Fitting a minibinder to a helical face of an Hpt domain

The surface we are looking at is mostly helical, a patch of leucines bordered by polar and charged side chains. It belongs to an Hpt domain-containing protein from Paenibacillus, and a 74-residue minibinder covers it with three helices and a loop.

Here is the target: MAELKKSKYKRLDMQAAIRRLGDNEVLYDTILHLFVNNHRSVSEEIRLELVAGNRESAIMAAHSFKGAALNVGVSELAGQADSIIRHITVAQLSAVQQLLNELDDQMKEFIELIVEANSK

And here is the starting binder: SLSEEIYRALGDLLESGEISLEELIAAYRRLLEDIEELEERIEEADEDEYPDPDFLKEILDIIKEIVRERIAAL

Predicted starting complex, target first:
Amino acid sequence: MAELKKSKYKRLDMQAAIRRLGDNEVLYDTILHLFVNNHRSVSEEIRLELVAGNRESAIMAAHSFKGAALNVGVSELAGQADSIIRHITVAQLSAVQQLLNELDDQMKEFIELIVEANSK
Amino acid sequence: SLSEEIYRALGDLLESGEISLEELIAAYRRLLEDIEELEERIEEADEDEYPDPDFLKEILDIIKEIVRERIAAL
Repeated sequence: MAELKKSKYKRLDMQAAIRRLGDNEVLYDTILHLFVNNHRSVSEEIRLELVAGNRESAIMAAHSFKGAALNVGVSELAGQADSIIRHITVAQLSAVQQLLNELDDQMKEFIELIVEANSK
Repeated sequence: SLSEEIYRALGDLLESGEISLEELIAAYRRLLEDIEELEERIEEADEDEYPDPDFLKEILDIIKEIVRERIAAL
């Protein structure tokens, strides 16, 4: 039941994104496909950049993810990316590890929903 | 590359099913028309309406190129 309620909320965001993209579902699904393929491992990408000392690259990866998340209408994931960017910027890196774990969990949950919705 | 990813995504969405050649061409033509309308909306929109508009425009340009090539090959 909680997943259905969260799905319902995310669906409203995604409907708005489809409208912004001209109400063409093939276009939306193409952009969604790119989002999943390019960003499924975004938490690990950011984590690796931080371990390497590359804060600017970590911020760039989070910014790219945020923009892609907004394009497909998943504002919750974009908000998590914002929090990660802010904490990296002020060097609160211990908090960033927890935020990355939450993002990883939410991203896996979102991908499962997309895979299930495309299953016929 | 981004172009290869978009090419593959369009194939998976439009060319992997049981669709007639005429239906496929019509879907590609509709996609082109809708993209052209969308590009006009993006150019006329307020700053906050389209997140990351430069990347979106890049994607749209690549999709149009691929679709035009696919229509010509069919």

Every structure and every verdict on binding comes from computation, not measurement. Each mutant is built on the running best and compared with it, and its replacements carry forward only if it takes over that role.

Mutant 1. We begin with R30K+I63Y. Binder R30, on helix 2, grazes target N24, while I63, on helix 3, grazes target L27 and T30. Predicted affinity is far lower, and the binder cannot be placed reliably. Tyrosine may be too bulky here, though we cannot separate the two replacements.

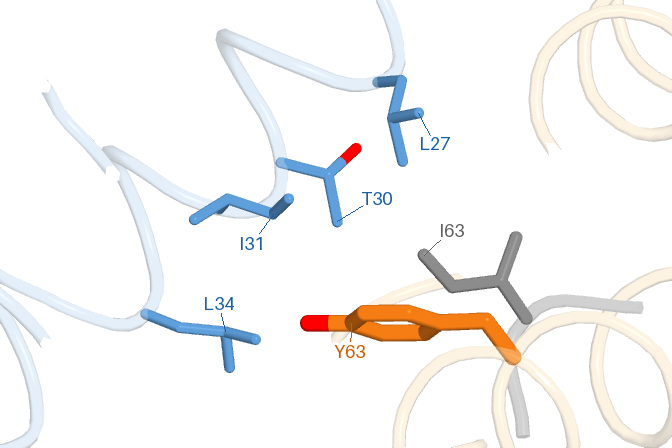
I63Y laid onto the earlier pose near target L27, T30, I31 and L34, with the old side chain gray, the new one orange and target residues blue. Each close-up shows one of several predicted models, with close polar atoms joined by dashes; the discussion ignores those that don't recur across predictions.

Mutant 2. I59F changes a helix 3 isoleucine that rests against target L34. The predicted effect is strongly negative. No dependable binding arrangement emerges, perhaps because a rigid ring cannot fit where the branched chain sits.

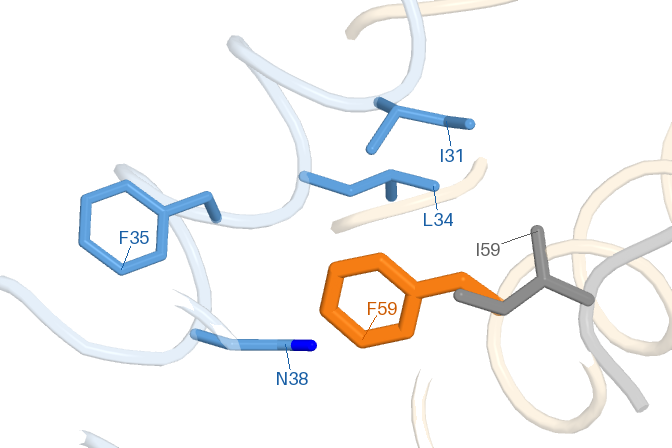
I59F with target I31, L34, F35 and N38.

Mutant 3. D12N removes a charge from helix 1, where the aspartate just brushes target H33. Predicted affinity is about the same, so we keep aspartate. The asparagine makes no lasting contact, suggesting that this position contributes little.

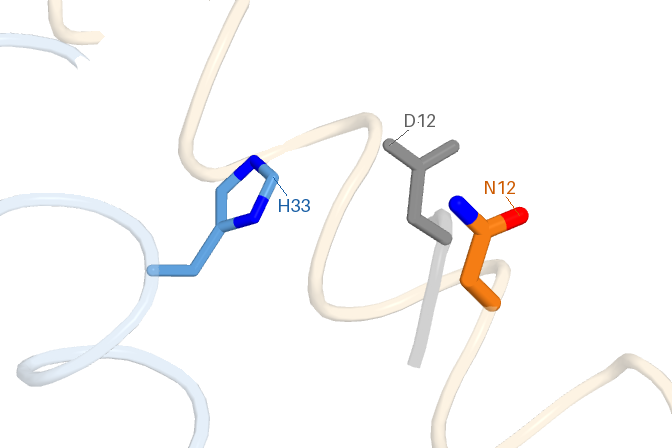
D12N beside target H33.

Mutant 4. A9N puts an amide in place of a helix 1 alanine lying against target H33. Predicted affinity is lower. Yet the asparagine touches and hydrogen-bonds to target T30 and H33, while binder L13 trades target T30 for V26. Those bonds may not repay the cost of taking a polar group out of water.

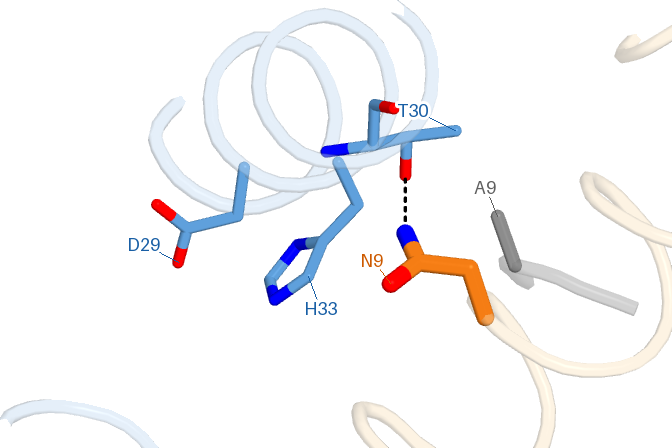
A9N with target D29, T30 and H33.

Mutant 5. With I63W we return to the isoleucine that skims target L27 and T30. The predicted effect is large and negative, and the binder's placement becomes uncertain. Both mutants with an aromatic here fare badly, which suggests limited room.

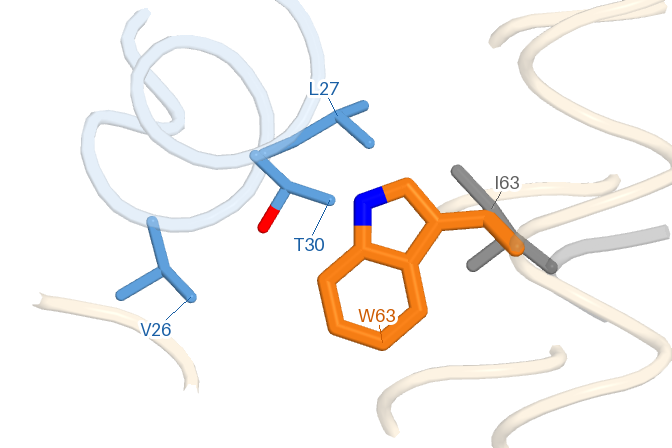
I63W near target V26, L27 and T30.

Mutant 6. R41K alters a helix 2 arginine that hydrogen-bonds to the backbone of target R19. The predicted effect is neutral, and arginine stays. Lysine finds no steady partner, so that bond appears dispensable.

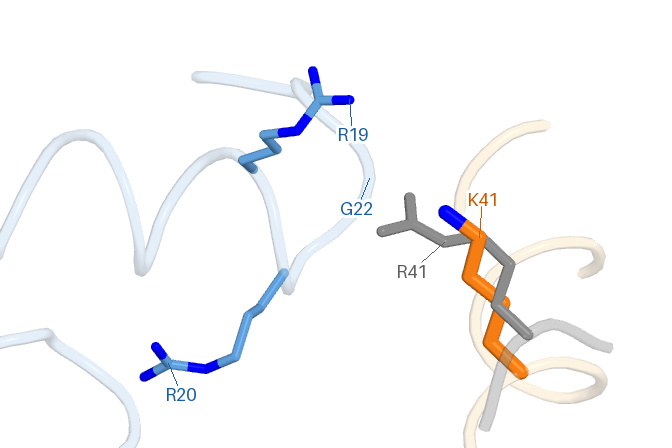
R41K with target R19, R20 and G22.

Mutant 7. A9I swaps the alanine against target H33 for a larger, branched hydrocarbon. Predicted affinity is far higher, and this becomes the running best. Isoleucine reaches target T30, H33 and L34, probably filling space that alanine leaves open. Elsewhere, binder E5 gains contact with target L34 and a hydrogen bond to N37, and binder R41 bonds to the backbone of target R20.

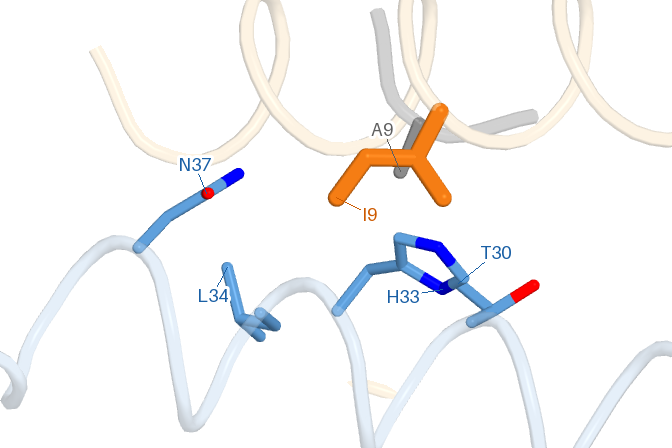
A9I with target T30, H33, L34 and N37.

Mutant 8. Now consider E5K+I9V, both on helix 1. The glutamate touches target L34 and bonds to N37, and the isoleucine spans target T30, H33 and L34. Predicted affinity drops sharply. Lysine bonds to target N38 instead, and valine keeps T30 and H33, but neither holds L34. Uncovering that leucine could explain the loss, although the charge reversal may also matter.

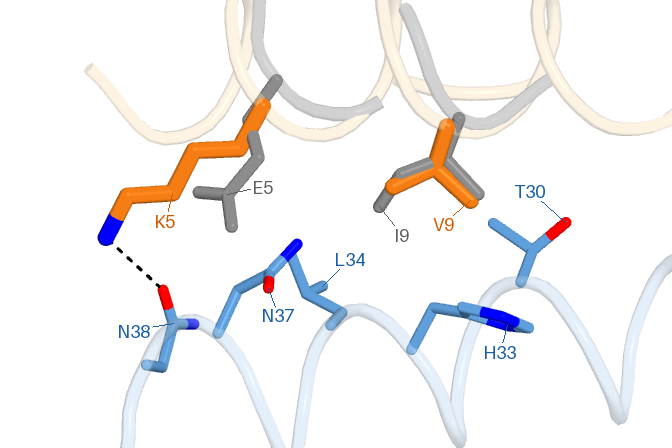
E5K+I9V with target T30, H33, L34, N37 and N38.

Mutant 9. I6K replaces another helix 1 isoleucine that leans on target L34. We get a much lower predicted affinity. The binder shifts, leaving the lysine in faint contact with target D29. Binder L2 and E5 leave target L34 and binder I9 leaves T30, while binder P51 meets target R20 and binder F55 meets S64 and G67. The hydrophobic patch probably cannot accommodate a charge at this spot.

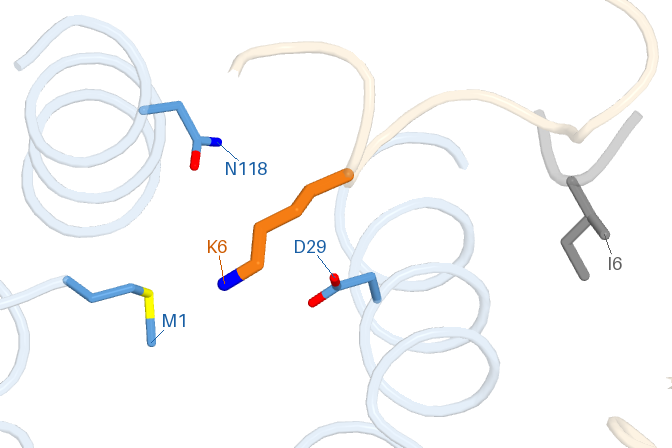
I6K, with the old binder laid onto the new pose, near target M1, D29 and N118.

Mutant 10. I9Y brings a ring to the position covering target T30, H33 and L34. Here the predicted effect is negative. Tyrosine contacts target D29, T30 and H33 but misses L34. Binder E5 adds contact and a hydrogen bond with target H33, and binder L13 moves from target D29 to V26. Reaching L34 seems to count for more than sheer size.

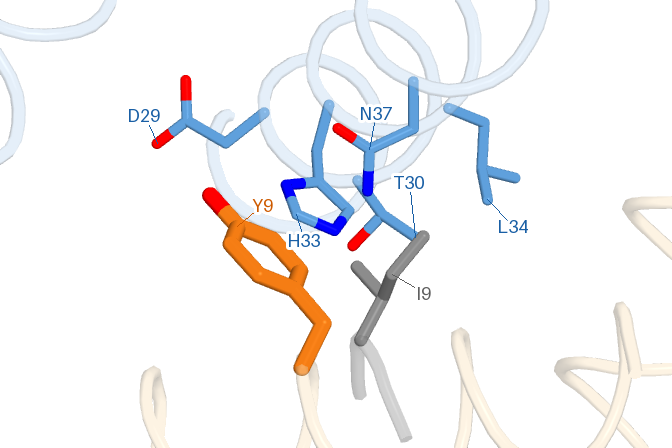
I9Y with target D29, T30, H33, L34 and N37.

Mutant 11. E49D shortens an acidic loop residue at the fringe of target R20. Predicted affinity hardly moves, and the running best stands. Aspartate makes the same glancing contact, and binder R41 loses its bond to the target R20 backbone, apparently at little cost.

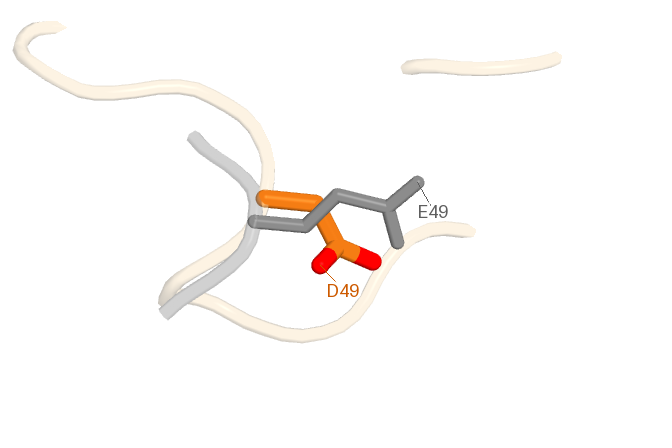
E49D, with no target residue close enough to be drawn.

Mutant 12. In L14I+Y50R, the helix 1 leucine sits against target V26, and the loop tyrosine lies along target R20 and bonds to its backbone. The pair has a strongly negative predicted effect, leaving no trustworthy model of the complex. Arginine beside arginine may be repulsive, but the altered branching at binder position 14 could also contribute.

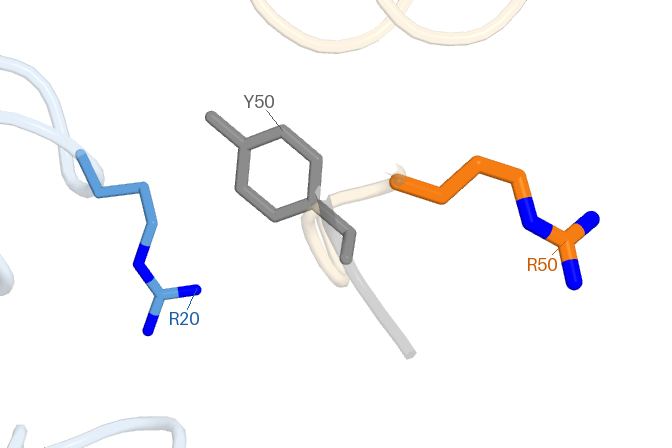
Y50R laid onto the earlier pose, beside target R20.

Mutant 13. L56R changes the helix 3 leucine that meets target L21. Predicted affinity falls a long way. The binder finds no convincing placement, plausibly because a long, charged side chain disrupts a nonpolar pairing of leucines.

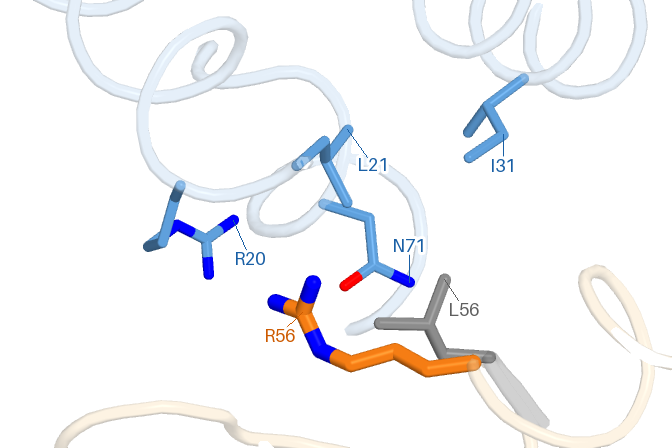
L56R laid onto the earlier pose, near target R20, L21, I31 and N71.

Mutant 14. L31A trims the helix 2 leucine in contact with target L27. The result is far lower predicted affinity, with no reliable bound structure. Alanine probably leaves a gap at the interface and may loosen the binder's own core.

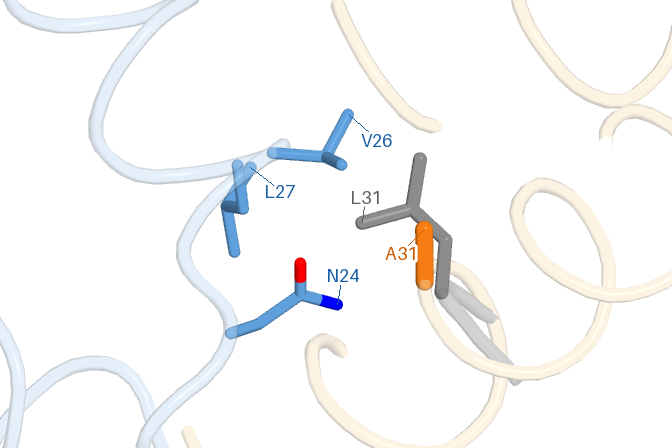
L31A with target N24, V26 and L27.

Mutant 15. E5Y+D34S replaces two acids. Binder E5 touches target L34 and bonds to N37, while binder D34, on helix 2, touches and bonds to target N24. The predicted effect is heavily negative. Tyrosine lies against target L34 and N37 without the hydrogen bond, serine keeps both interactions with N24, and binder L13 gains target V26. These modest changes do not explain so large a loss.

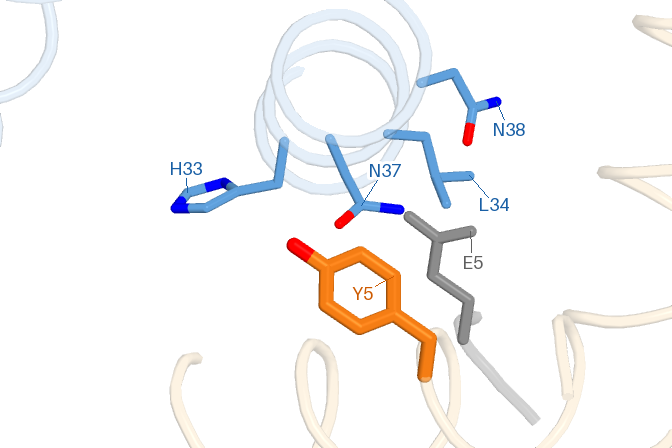
E5Y with target H33, L34, N37 and N38.

Mutant 16. L38V shortens a helix 2 leucine that rests on target L21. Predicted affinity is higher, so valine joins I9 in the running best. It still touches target L21, while binder R41 loses its bond to the target R20 backbone. The smaller side chain may fit more comfortably, but the contacts offer no clear explanation.

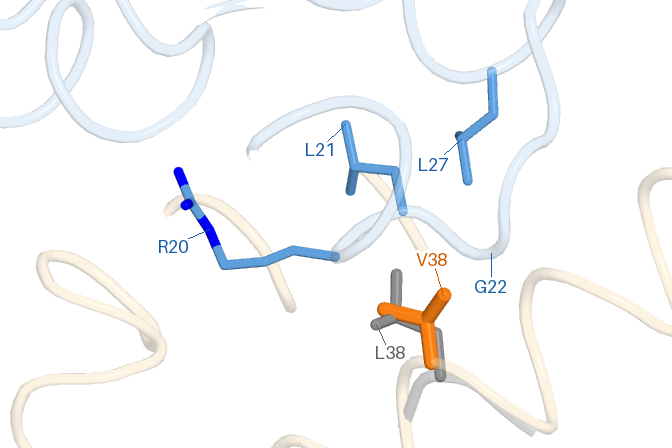
L38V with target R20, L21, G22 and L27.

Mutant 17. E5Q+F55G changes the glutamate that touches target L34 and bonds to N37, along with a helix 3 phenylalanine that has no stable target contact. The predicted effect is positive, and both replacements carry forward. Glutamine keeps target L34 and bonds to N38, while glycine has no steady partner. Binder P51 gains target R20, the backbone of binder D52 bonds to target N71, and binder I63 settles against target T30. Removing the ring may let the neighboring loop approach, but neither replacement is tested alone.

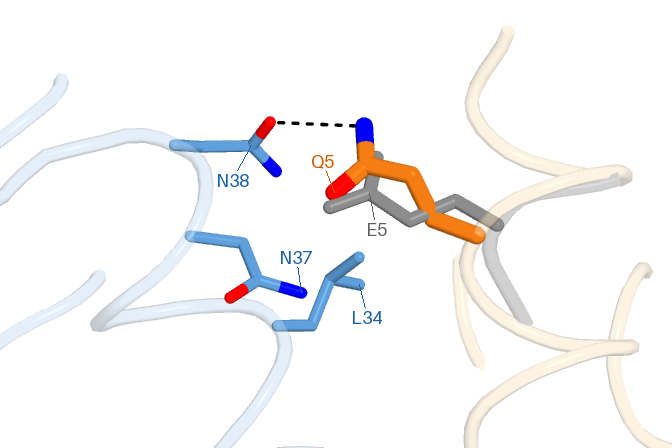
E5Q with target L34, N37 and N38.

Mutant 18. L13R+L56A exchanges two leucines, one on helix 1 against target D29 and T30, the other on helix 3 against target L21. Predicted affinity comes out far lower. Arginine touches target V26 and forms a salt bridge with D29 but gives up T30, while alanine loses L21 and only brushes N71. Binder Q5 switches its bond to target N37, binder D34 loosens against target N24, and binder I59 and I63 gain target I31 and L27, respectively. The new contacts apparently cannot make up for the missing leucines, though either replacement could be responsible.

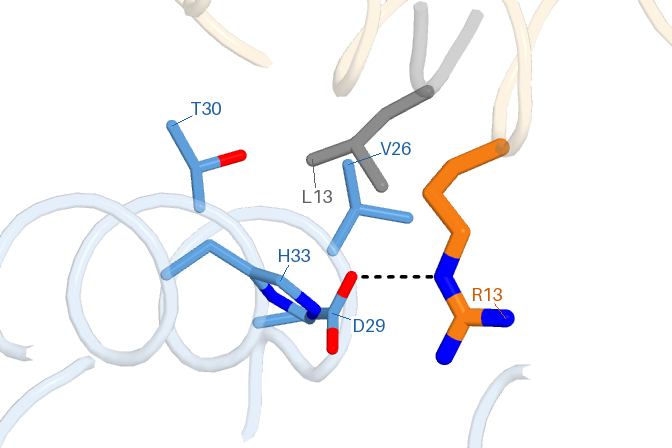
L13R with target V26, D29, T30 and H33.

The best design overall is therefore mutant 17, which carries E5Q+A9I+L38V+F55G. Its predicted affinity is far higher than that of the starting binder, and its interface is modelled with confidence.

Here is its sequence: SLSEQIYRILGDLLESGEISLEELIAAYRRLLEDIEEVEERIEEADEDEYPDPDGLKEILDIIKEIVRERIAAL

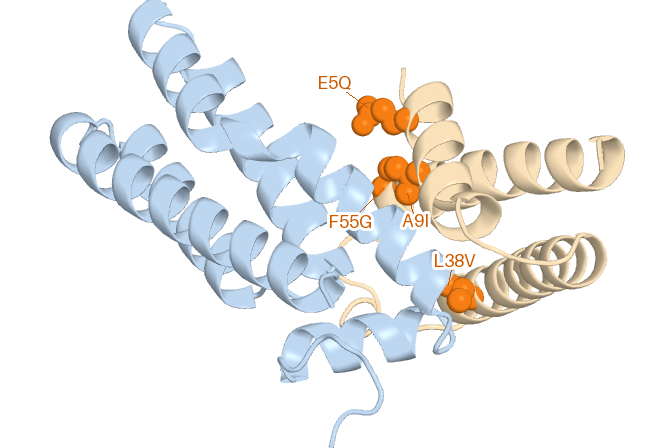
The whole final complex, with the target pale blue, the binder pale orange and the side chains that differ from the start as orange spheres.

So what does this target want from a binder? The predictions favor aliphatic side chains of well-matched size. On helix 1, that means isoleucine at position 9, spanning target T30, H33 and L34, with binder I6 also covering L34. On the other helices, it means binder L31 against target L27, binder V38 and L56 against target L21, and isoleucines at positions 59 and 63. Glutamine at binder position 5 and glycine at 55 are favored as a pair, and the case for keeping binder L13, L14, D34 and Y50 likewise rests on paired replacements.

The predictions go against a positive charge at binder position 6 or 56, aromatic rings in place of the isoleucines at 9, 59 and 63, and alanine at 31. Conservative changes at 12, 41 and 49 make little difference. On this surface, an added hydrogen bond or salt bridge does not ensure higher predicted affinity, and hydrophobic fit appears to be the better guide.